# A nanobody CDR3 against the active-site face of thioredoxin

The active-site face of bacterial thioredoxin poses an awkward chemical problem: it offers a binder no deep pocket. Instead there is an exposed tryptophan, a nonpolar patch rich in glycine and proline, and loops whose backbone polar groups face solvent, with charged residues around the rim. A binder has to cover the greasy parts without leaving those polar groups unsatisfied. All structures and binding outcomes here come from computation, not experiment.

The thioredoxin target is: MGNFATDVTDAAFESNVLGSDKPVLVDFWAEWCGPCRMIAPSVEAVAEEFKGRASFYKMNVDENPVVPDKFGIRGIPTLILFKGGVEQERIVGAVSREAIAKVVGKYAGTAEAAA

The starting nanobody is: EVQLLESGGGLVQPGGSLRLSCAASGRTFGLYTMAWFRQAPGKERELVSEISTDGSTYYADSVKGRFTISRDNSKNTLYLQMNSLKPEDTAVYYCNARNDTNEVAFFYWGQGTLVTVSS

A model of the two together, with the target as the first chain:
């Protein structure tokens, strides 16, 4: 099991997520959430696929209540794509790996543009 | 949409008891797994106890045998009976409601009620 999507806390969110120079996908989850567990392997696989082009974090909403409340999160899993310190897109609910990759790819830019 | 309001917190001496209540409004209460969480100063919020729709319960090891969770679906109310309270039980206690579908789990939090256990 890889750890390409790493834990983030309320305290670290601003610097790691909003302050990042890359697109950042954040997976909001909880231990009791069945569909969160269903997509966890997909999030990890996309995180590995986009290593170096986007950053991936996961936030436990039971342990970290401030950020989820700020972004109005009531359903999980919720995946939010941030770029430039601003929410760009969100996916609510369990989705396929391909759907996640499509969203991340939209904001990770083209390698030609970034190079 | 569910709204949750906790009550029953207060100051109590070690060894004392308190009963927390959580009044729920909105959608059918009986469809939700209900839980109590707590957050002590400087610590992350932690699960204290949970009661499922079928009545199955869970207790954190730190409270097992001292706390009892219960629910009254006719009154849309969740309870936590806290006995043999210790200083380490001091925290803000939060009511939580959640349900789970095949694609998404929804959750709701109350605003919390403070419990202080002090000699």
């Amino acid at each position: 099991m890889g750890n390409f999507a790493t834990d983030v806390t309320d305290a670290a969110f601003e610097s790691n997520v909003l302050g990042s120079d890359k697109p950042v996908l954040v997976d909001f989850w909880a231990e009791w959430c069945g569909p969160c567990r269903m997509i966890a392997p997909s999030v990890e696989a996309v995180a590995e696929e986009f290593k170096g082009r986007a950053s991936f974090y996961k936030m436990n909403v039971d342990e970290n209540p401030v950020v989820p409340d700020k972004f109005g999160i009531r359903g999980i899993p919720t995946l939010i794509l941030f770029k430039g310190g601003v929410e760009q897109e969100r996916i609510v609910g369990a989705v396929s790996r391909e759907a996640i990759a499509k969203v991340v790819g939209k904001y990770a830019g083209t390698a030609e543009a970034a190079a | 949409e569910v709204q949750l309001l906790e009550s029953g917190g207060g100051l109590v001496q070690p060894g004392g008891s308190l009963r927390l209540s959580c009044a729920a409004s909105g959608r059918t209460f009986g469809l939700y797994t209900m839980a109590w969480f707590r957050q002590a100063p400087g610590k992350e919020r932690e699960l204290v106890s949970e009661i499922s729709t079928d009545g199955s319960t869970y207790y954190a090891d730190s409270v097992k045998g001292r706390f009892t969770i219960s629910r009254d679906n006719s009154k849309n109310t969740l309870y936590l009976q806290m006995n043999s309270l210790k200083p380490e039980d001091t925290a803000v206690y939060y009511c939580n409601a959640r349900n789970d579908t095949n694609e998404v789990a929804f959750f709701y939090w109350g605003q919390g009620t403070l419990v202080t256990v002090s000699s």

Numbering is sequential along each chain, not by an antibody scheme. In the starting model, the binder's CDR3 lies between target W32 and the target loop from I73 to I76, while framework F37 and R45 meet target D62 and P65. Each trial mutates the template, meaning the best design so far, and is judged against it.

## Trial 1: D100L/E103L/A105S/F107G

The predicted affinity conferred by D100L/E103L/A105S/F107G falls far below that of the template. The variant has no reliable docked model, so we can only consider what it replaces. Binder D100 skims target W32 to P35, and E103 makes a main-chain hydrogen bond with target A94. A105 sits against target W32 and C33 and pairs its backbone with I76. F107 lies among target W32, V61, I73, R74 and I76, pairing its backbone with R74.

Glycine removes that ring and loosens the chain, while serine brings a hydroxyl into a largely nonpolar spot. Either could be costly, but the four mutations cannot be separated.

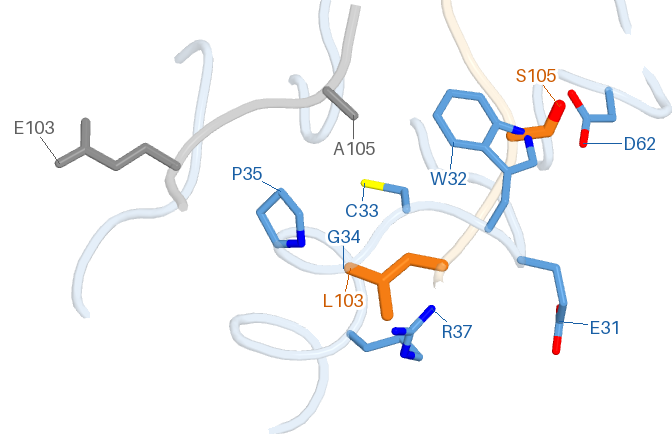
E103L and A105S, overlaid on the template's pose near target W32, C33, G34 and P35, with old side chains in gray, new ones in orange and target residues in blue. In every panel, a dashed line is a polar contact in that particular model; the text counts only contacts that most of the models share.

## Trial 2: T101Y/A105L

The T101Y/A105L variant is predicted to lose affinity, and its placement on the target is uncertain. Binder T101 only grazes target P35, whereas the A105 methyl fits against target W32 and C33. A leucine there might push the loop outward and strain the backbone hydrogen bond to I76, though this trial alone cannot clear the tyrosine.

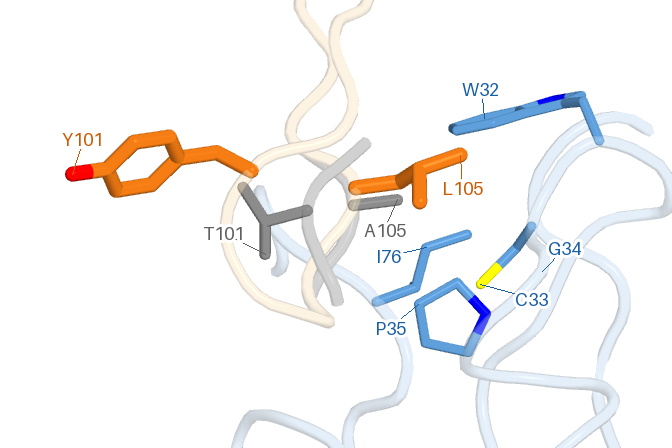
A105L and T101Y, with target W32, C33, G34, P35 and I76.

## Trial 3: V104D/F106N/F107Y/Y108L

Relative to the template, V104D/F106N/F107Y/Y108L greatly weakens the modelled association, leaving no trustworthy complex. Binder V104 normally covers target G75, I76 and G93, F106 rests on G75, and Y108 brushes R74. Aspartate and asparagine are expensive to strip of water against such a surface, so the loss may reflect added polarity. The changes at 107 and 108 could also contribute.

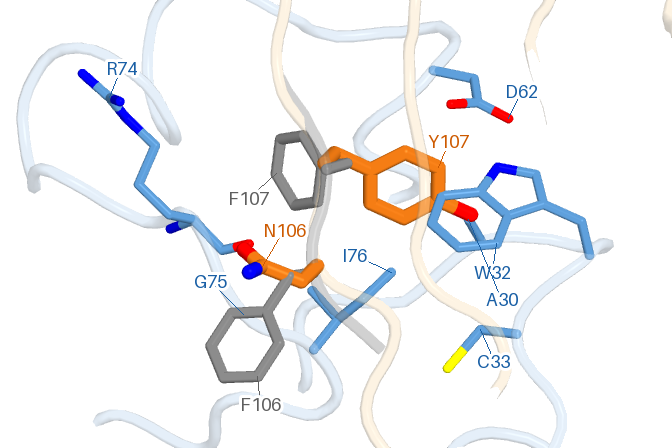
F107Y and F106N, overlaid on the template's pose, with target W32, R74, G75 and I76.

## Trial 4: R98L/F107I

The predicted outcome of R98L/F107I for target engagement is a large loss, again without a dependable binding mode. Both original side chains lean on target W32. Arginine and phenylalanine each offer an indole a flat face, which branched aliphatic groups lack. Losing both at once may be the problem, although neither mutation is tested alone.

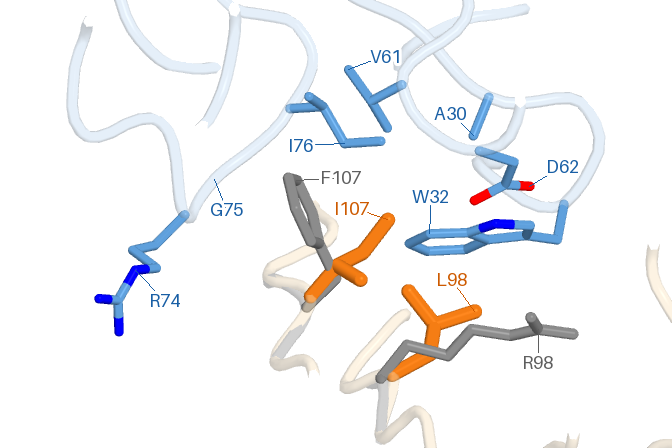
F107I and R98L, overlaid on the template's pose, with target W32, V61, R74 and I76.

## Trial 5: D100N/N102P

The computed affinity conferred by D100N/N102P exceeds that of the template. Where binder D100 only skimmed the active-site turn, N100 hydrogen-bonds to the backbone of target W32 and G34. Asparagine has nearly the shape of aspartate but can donate to a carbonyl, and it carries no charge to bury.

P102 keeps the light contact that N102 had with target P35 and M38, and may stiffen the loop. Elsewhere, binder E1 loses its salt bridge with target R74. The new hydrogen bonding is the likeliest source of the gain, but proline may share the credit. Both mutations enter the template.

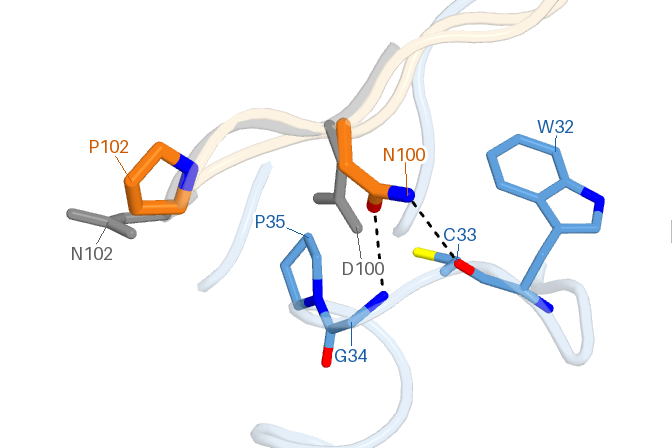
D100N and N102P, with target W32, C33, G34 and P35.

## Trial 6: R98Y/N100S/P102T/Y108H

The R98Y/N100S/P102T/Y108H variant suffers a large drop in predicted affinity and cannot be placed with confidence. Serine may be too short to reach the target backbone as N100 does, and threonine gives up the rigidity of proline. The variant also replaces binder R98, against target W32, and Y108, which in this template rests on target R74. No single cause can be assigned.

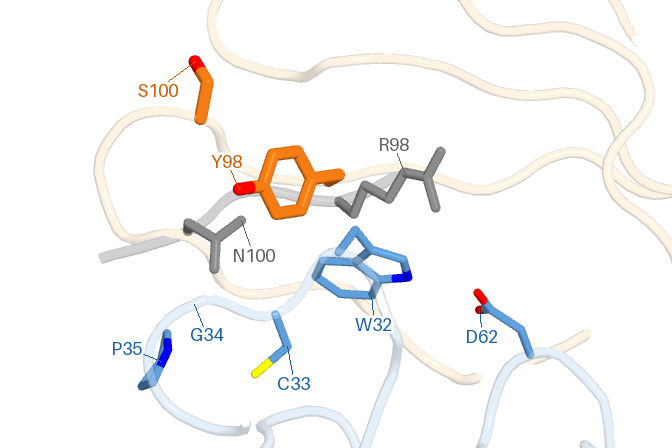
N100S and R98Y, overlaid on the template's pose, with target W32, G34 and D62.

## Trial 7: T28G

Relative to the template, T28G leaves the predicted association essentially unaltered. This position is in CDR1, and neither threonine nor glycine makes lasting contact with thioredoxin, so there is little to gain or lose. The template stays as it is.

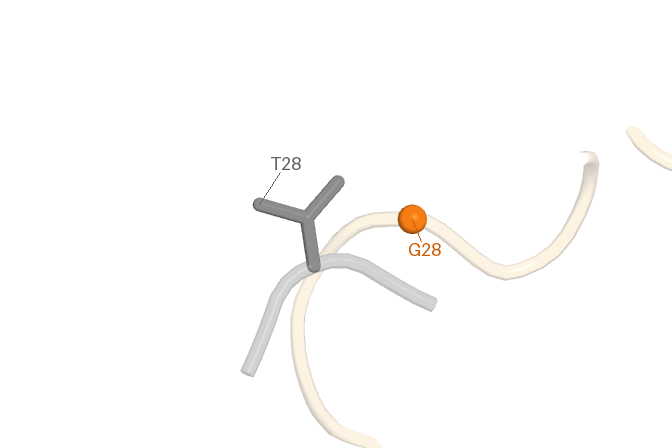
T28G, with no target residue near enough to be drawn.

## Trial 8: V104K/F107T

The computed outcome of V104K/F107T for target engagement is little or no change. Binder K104 trades the valine's close fit on target G75, I76 and G93 for glancing contacts with P35, I76, P77, V92 and G93. T107 gives up most of the phenylalanine's contacts but still meets target W32 and keeps the backbone hydrogen bond to R74.

The thinner packing does not explain the level result. It does show that a ring at 107 is dispensable in at least this combination, perhaps because the main-chain pairing survives. The mutations are not kept.

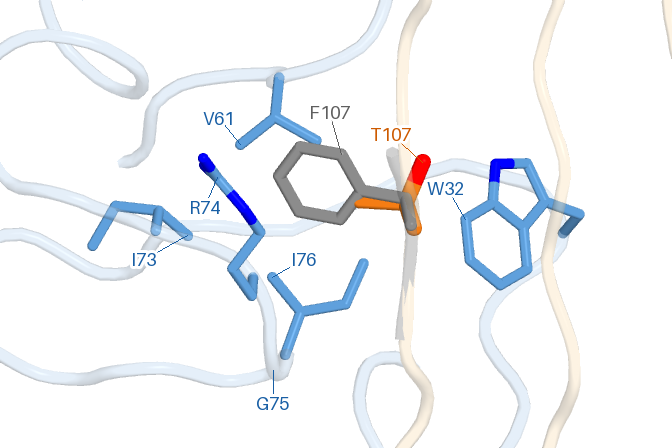
F107T, with target W32, V61, I73, R74 and I76.

## Trial 9: N100L/F106D/F107Y/Y108W

The modelled affinity conferred by N100L/F106D/F107Y/Y108W trails that of the template by a wide margin. Binder Y107 retains the contacts of phenylalanine and adds a hydrogen bond to the backbone of target I73, but the other positions all lose something. L100 cannot hydrogen-bond through its side chain and merely brushes target W32. D106 and W108 only graze the target around R74, where their predecessors sat closely on G75 and R74. Those losses plausibly outweigh whatever the tyrosine offers.

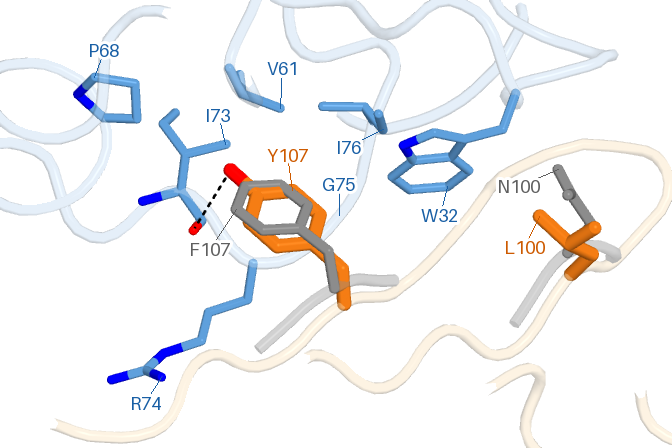
F107Y and N100L, with target W32, V61, I73, R74 and I76.

## Trial 10: R98W

The R98W variant is predicted to lose a great deal of affinity. This time a single mutation is responsible, yet the contacts do not say why: binder W98 lies against target W32 just as arginine did. The rigid double ring may be too bulky to sit there without disturbing the rest of CDR3.

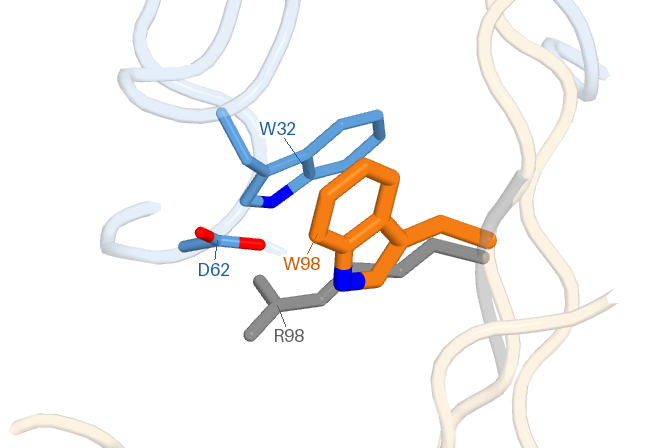
R98W, with target W32 and D62.

## Trial 11: T28G/R98H/N99R/F106L

Relative to the template, T28G/R98H/N99R/F106L strengthens the predicted association. Binder H98 keeps the contact with target W32 using a compact ring, and R99 reaches the edge of W32, which N99 did not steadily touch. L106 exchanges close contact with target G75 for a lighter one spread over W32, R74 and G75.

G28 remains out of contact and was neutral alone, so the gain probably comes from CDR3, perhaps through a better fit around the tryptophan. All four mutations are carried forward.

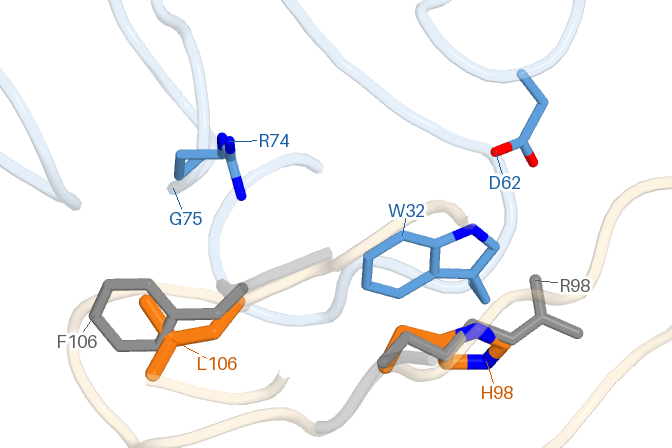
F106L and R98H, with target W32, D62, R74 and G75.

## Trial 12: E103F

The predicted outcome of E103F for target engagement is no appreciable change. Binder position 103 meets target A94 through a main-chain hydrogen bond, which phenylalanine makes just as glutamate does. That probably explains why such different side chains are interchangeable. The template retains E103.

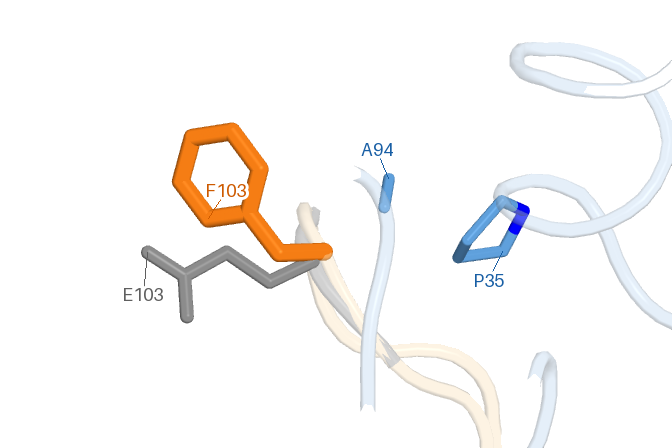
E103F, with target P35 and A94.

## Trial 13: H98F/T101Y

The computed affinity conferred by H98F/T101Y roughly equals that of the template, which is therefore retained. Binder F98 rests on target W32 as histidine does, and Y101 grazes P35 as threonine does. Position 98 thus seems able to take a single ring without a positive charge. The tolerance of tyrosine at 101 also points to A105L as the likelier cause in trial 2, although the background has since changed.

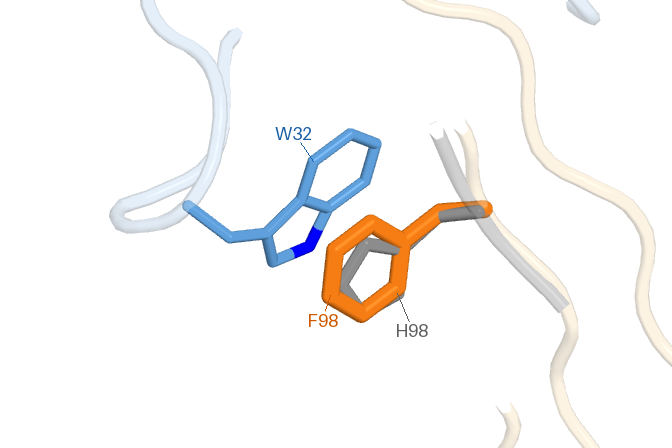
H98F, with target W32.

## Trial 14: R99A/F107W

The R99A/F107W variant loses much of its predicted affinity, and no convincing complex emerges. Alanine removes the light touch of binder R99 on target W32. Tryptophan must fit where F107 is already bordered by target W32, V61, I73, R74 and I76. Crowding there could break the backbone pairing with R74, but the loss of arginine may matter too.

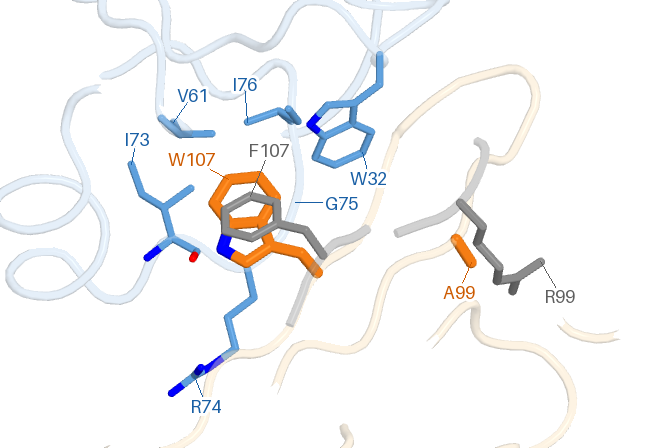
F107W and R99A, with target W32, V61, I73, R74 and I76.

## Trial 15: A105I/L106E

Relative to the template, A105I/L106E sharply weakens the modelled association and leaves the binding mode unresolved. Isoleucine places a branched group where binder A105 fits against target W32 and C33, echoing trial 2. Glutamate replaces the leucine that skims target W32, R74 and G75, and any attraction to R74 is evidently not enough to rescue the pair. Crowding and the cost of desolvating a charge are both plausible.

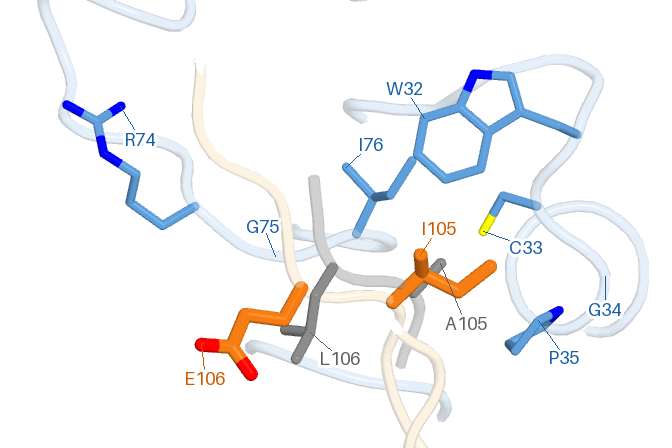
A105I and L106E, with target W32, C33, R74, G75 and I76.

## Trial 16: Y108D

The computed outcome of Y108D for target engagement is essentially no change. In this template binder Y108 only brushes target R74, and aspartate does the same without forming a salt bridge. Opposite charges at a solvent-exposed rim often gain little from mere proximity. Y108 stays.

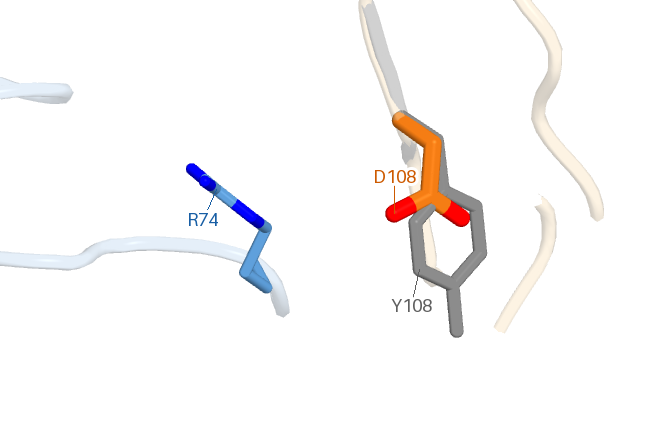
Y108D, with target R74.

## Trial 17: T101L

The predicted affinity conferred by T101L exceeds that of the template. Binder L101 touches target P35 only lightly, like the threonine before it, so the contacts do not account for the gain. Leucine may suit the nonpolar proline ring better, or removing a β-branched residue may ease the loop's conformation. The mutation is kept.

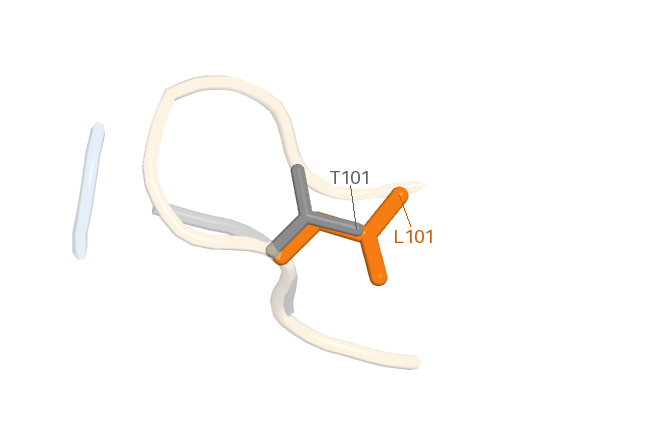
T101L, with no target residue near enough to be drawn.

## The resulting design

The best design overall carries T28G/R98H/N99R/D100N/T101L/N102P/F106L. It is predicted to bind far better than the starting nanobody, with a confidently modelled interface.

Its sequence is: EVQLLESGGGLVQPGGSLRLSCAASGRGFGLYTMAWFRQAPGKERELVSEISTDGSTYYADSVKGRFTISRDNSKNTLYLQMNSLKPEDTAVYYCNAHRNLPEVALFYWGQGTLVTVSS

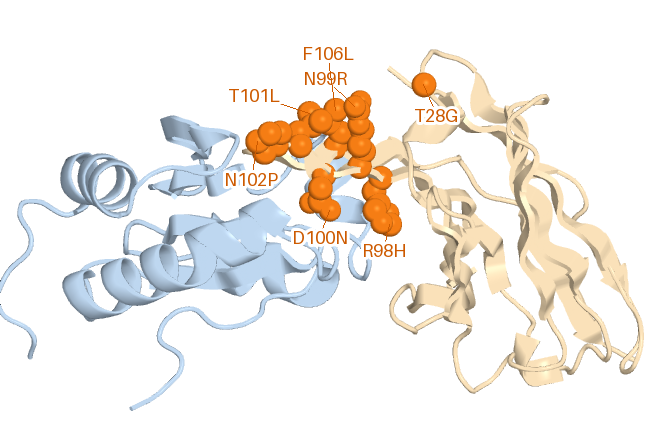
The whole final complex, with the target in pale blue, the binder in pale orange and the side chains that differ from the start as orange spheres.

## What this target asks of a binder

The predictions favor a CDR3 that surrounds target W32 and pairs its main chain with the neighboring loops: binder 103 with target A94, 105 with I76, and 107 with R74. The framework supports this, with F37 on target D62 and R45 against E63 and P65, also hydrogen-bonding to the backbone from V61 to E63. Binder E44 remains near the like-charged target E63, a possible repulsion that no trial tests.

Among side chains, the models favor asparagine at 100 for the backbone of target W32 and G34, histidine or phenylalanine at 98, and leucine at 101. R99, P102 and L106 belong to improved designs, though their separate effects are unknown. Alanine is the safest choice at 105. Valine at 104 and phenylalanine at 107 cover the nonpolar patch, although lysine and threonine are tolerated there together. Positions 28, 103 and 108 each accept a very different residue.

The clearest thing to avoid is tryptophan at 98. On the weaker evidence of combined mutations, the predictions also disfavor bulk at 105, tryptophan at 107, acidic residues at 104 or 106, and giving up the amide at 100.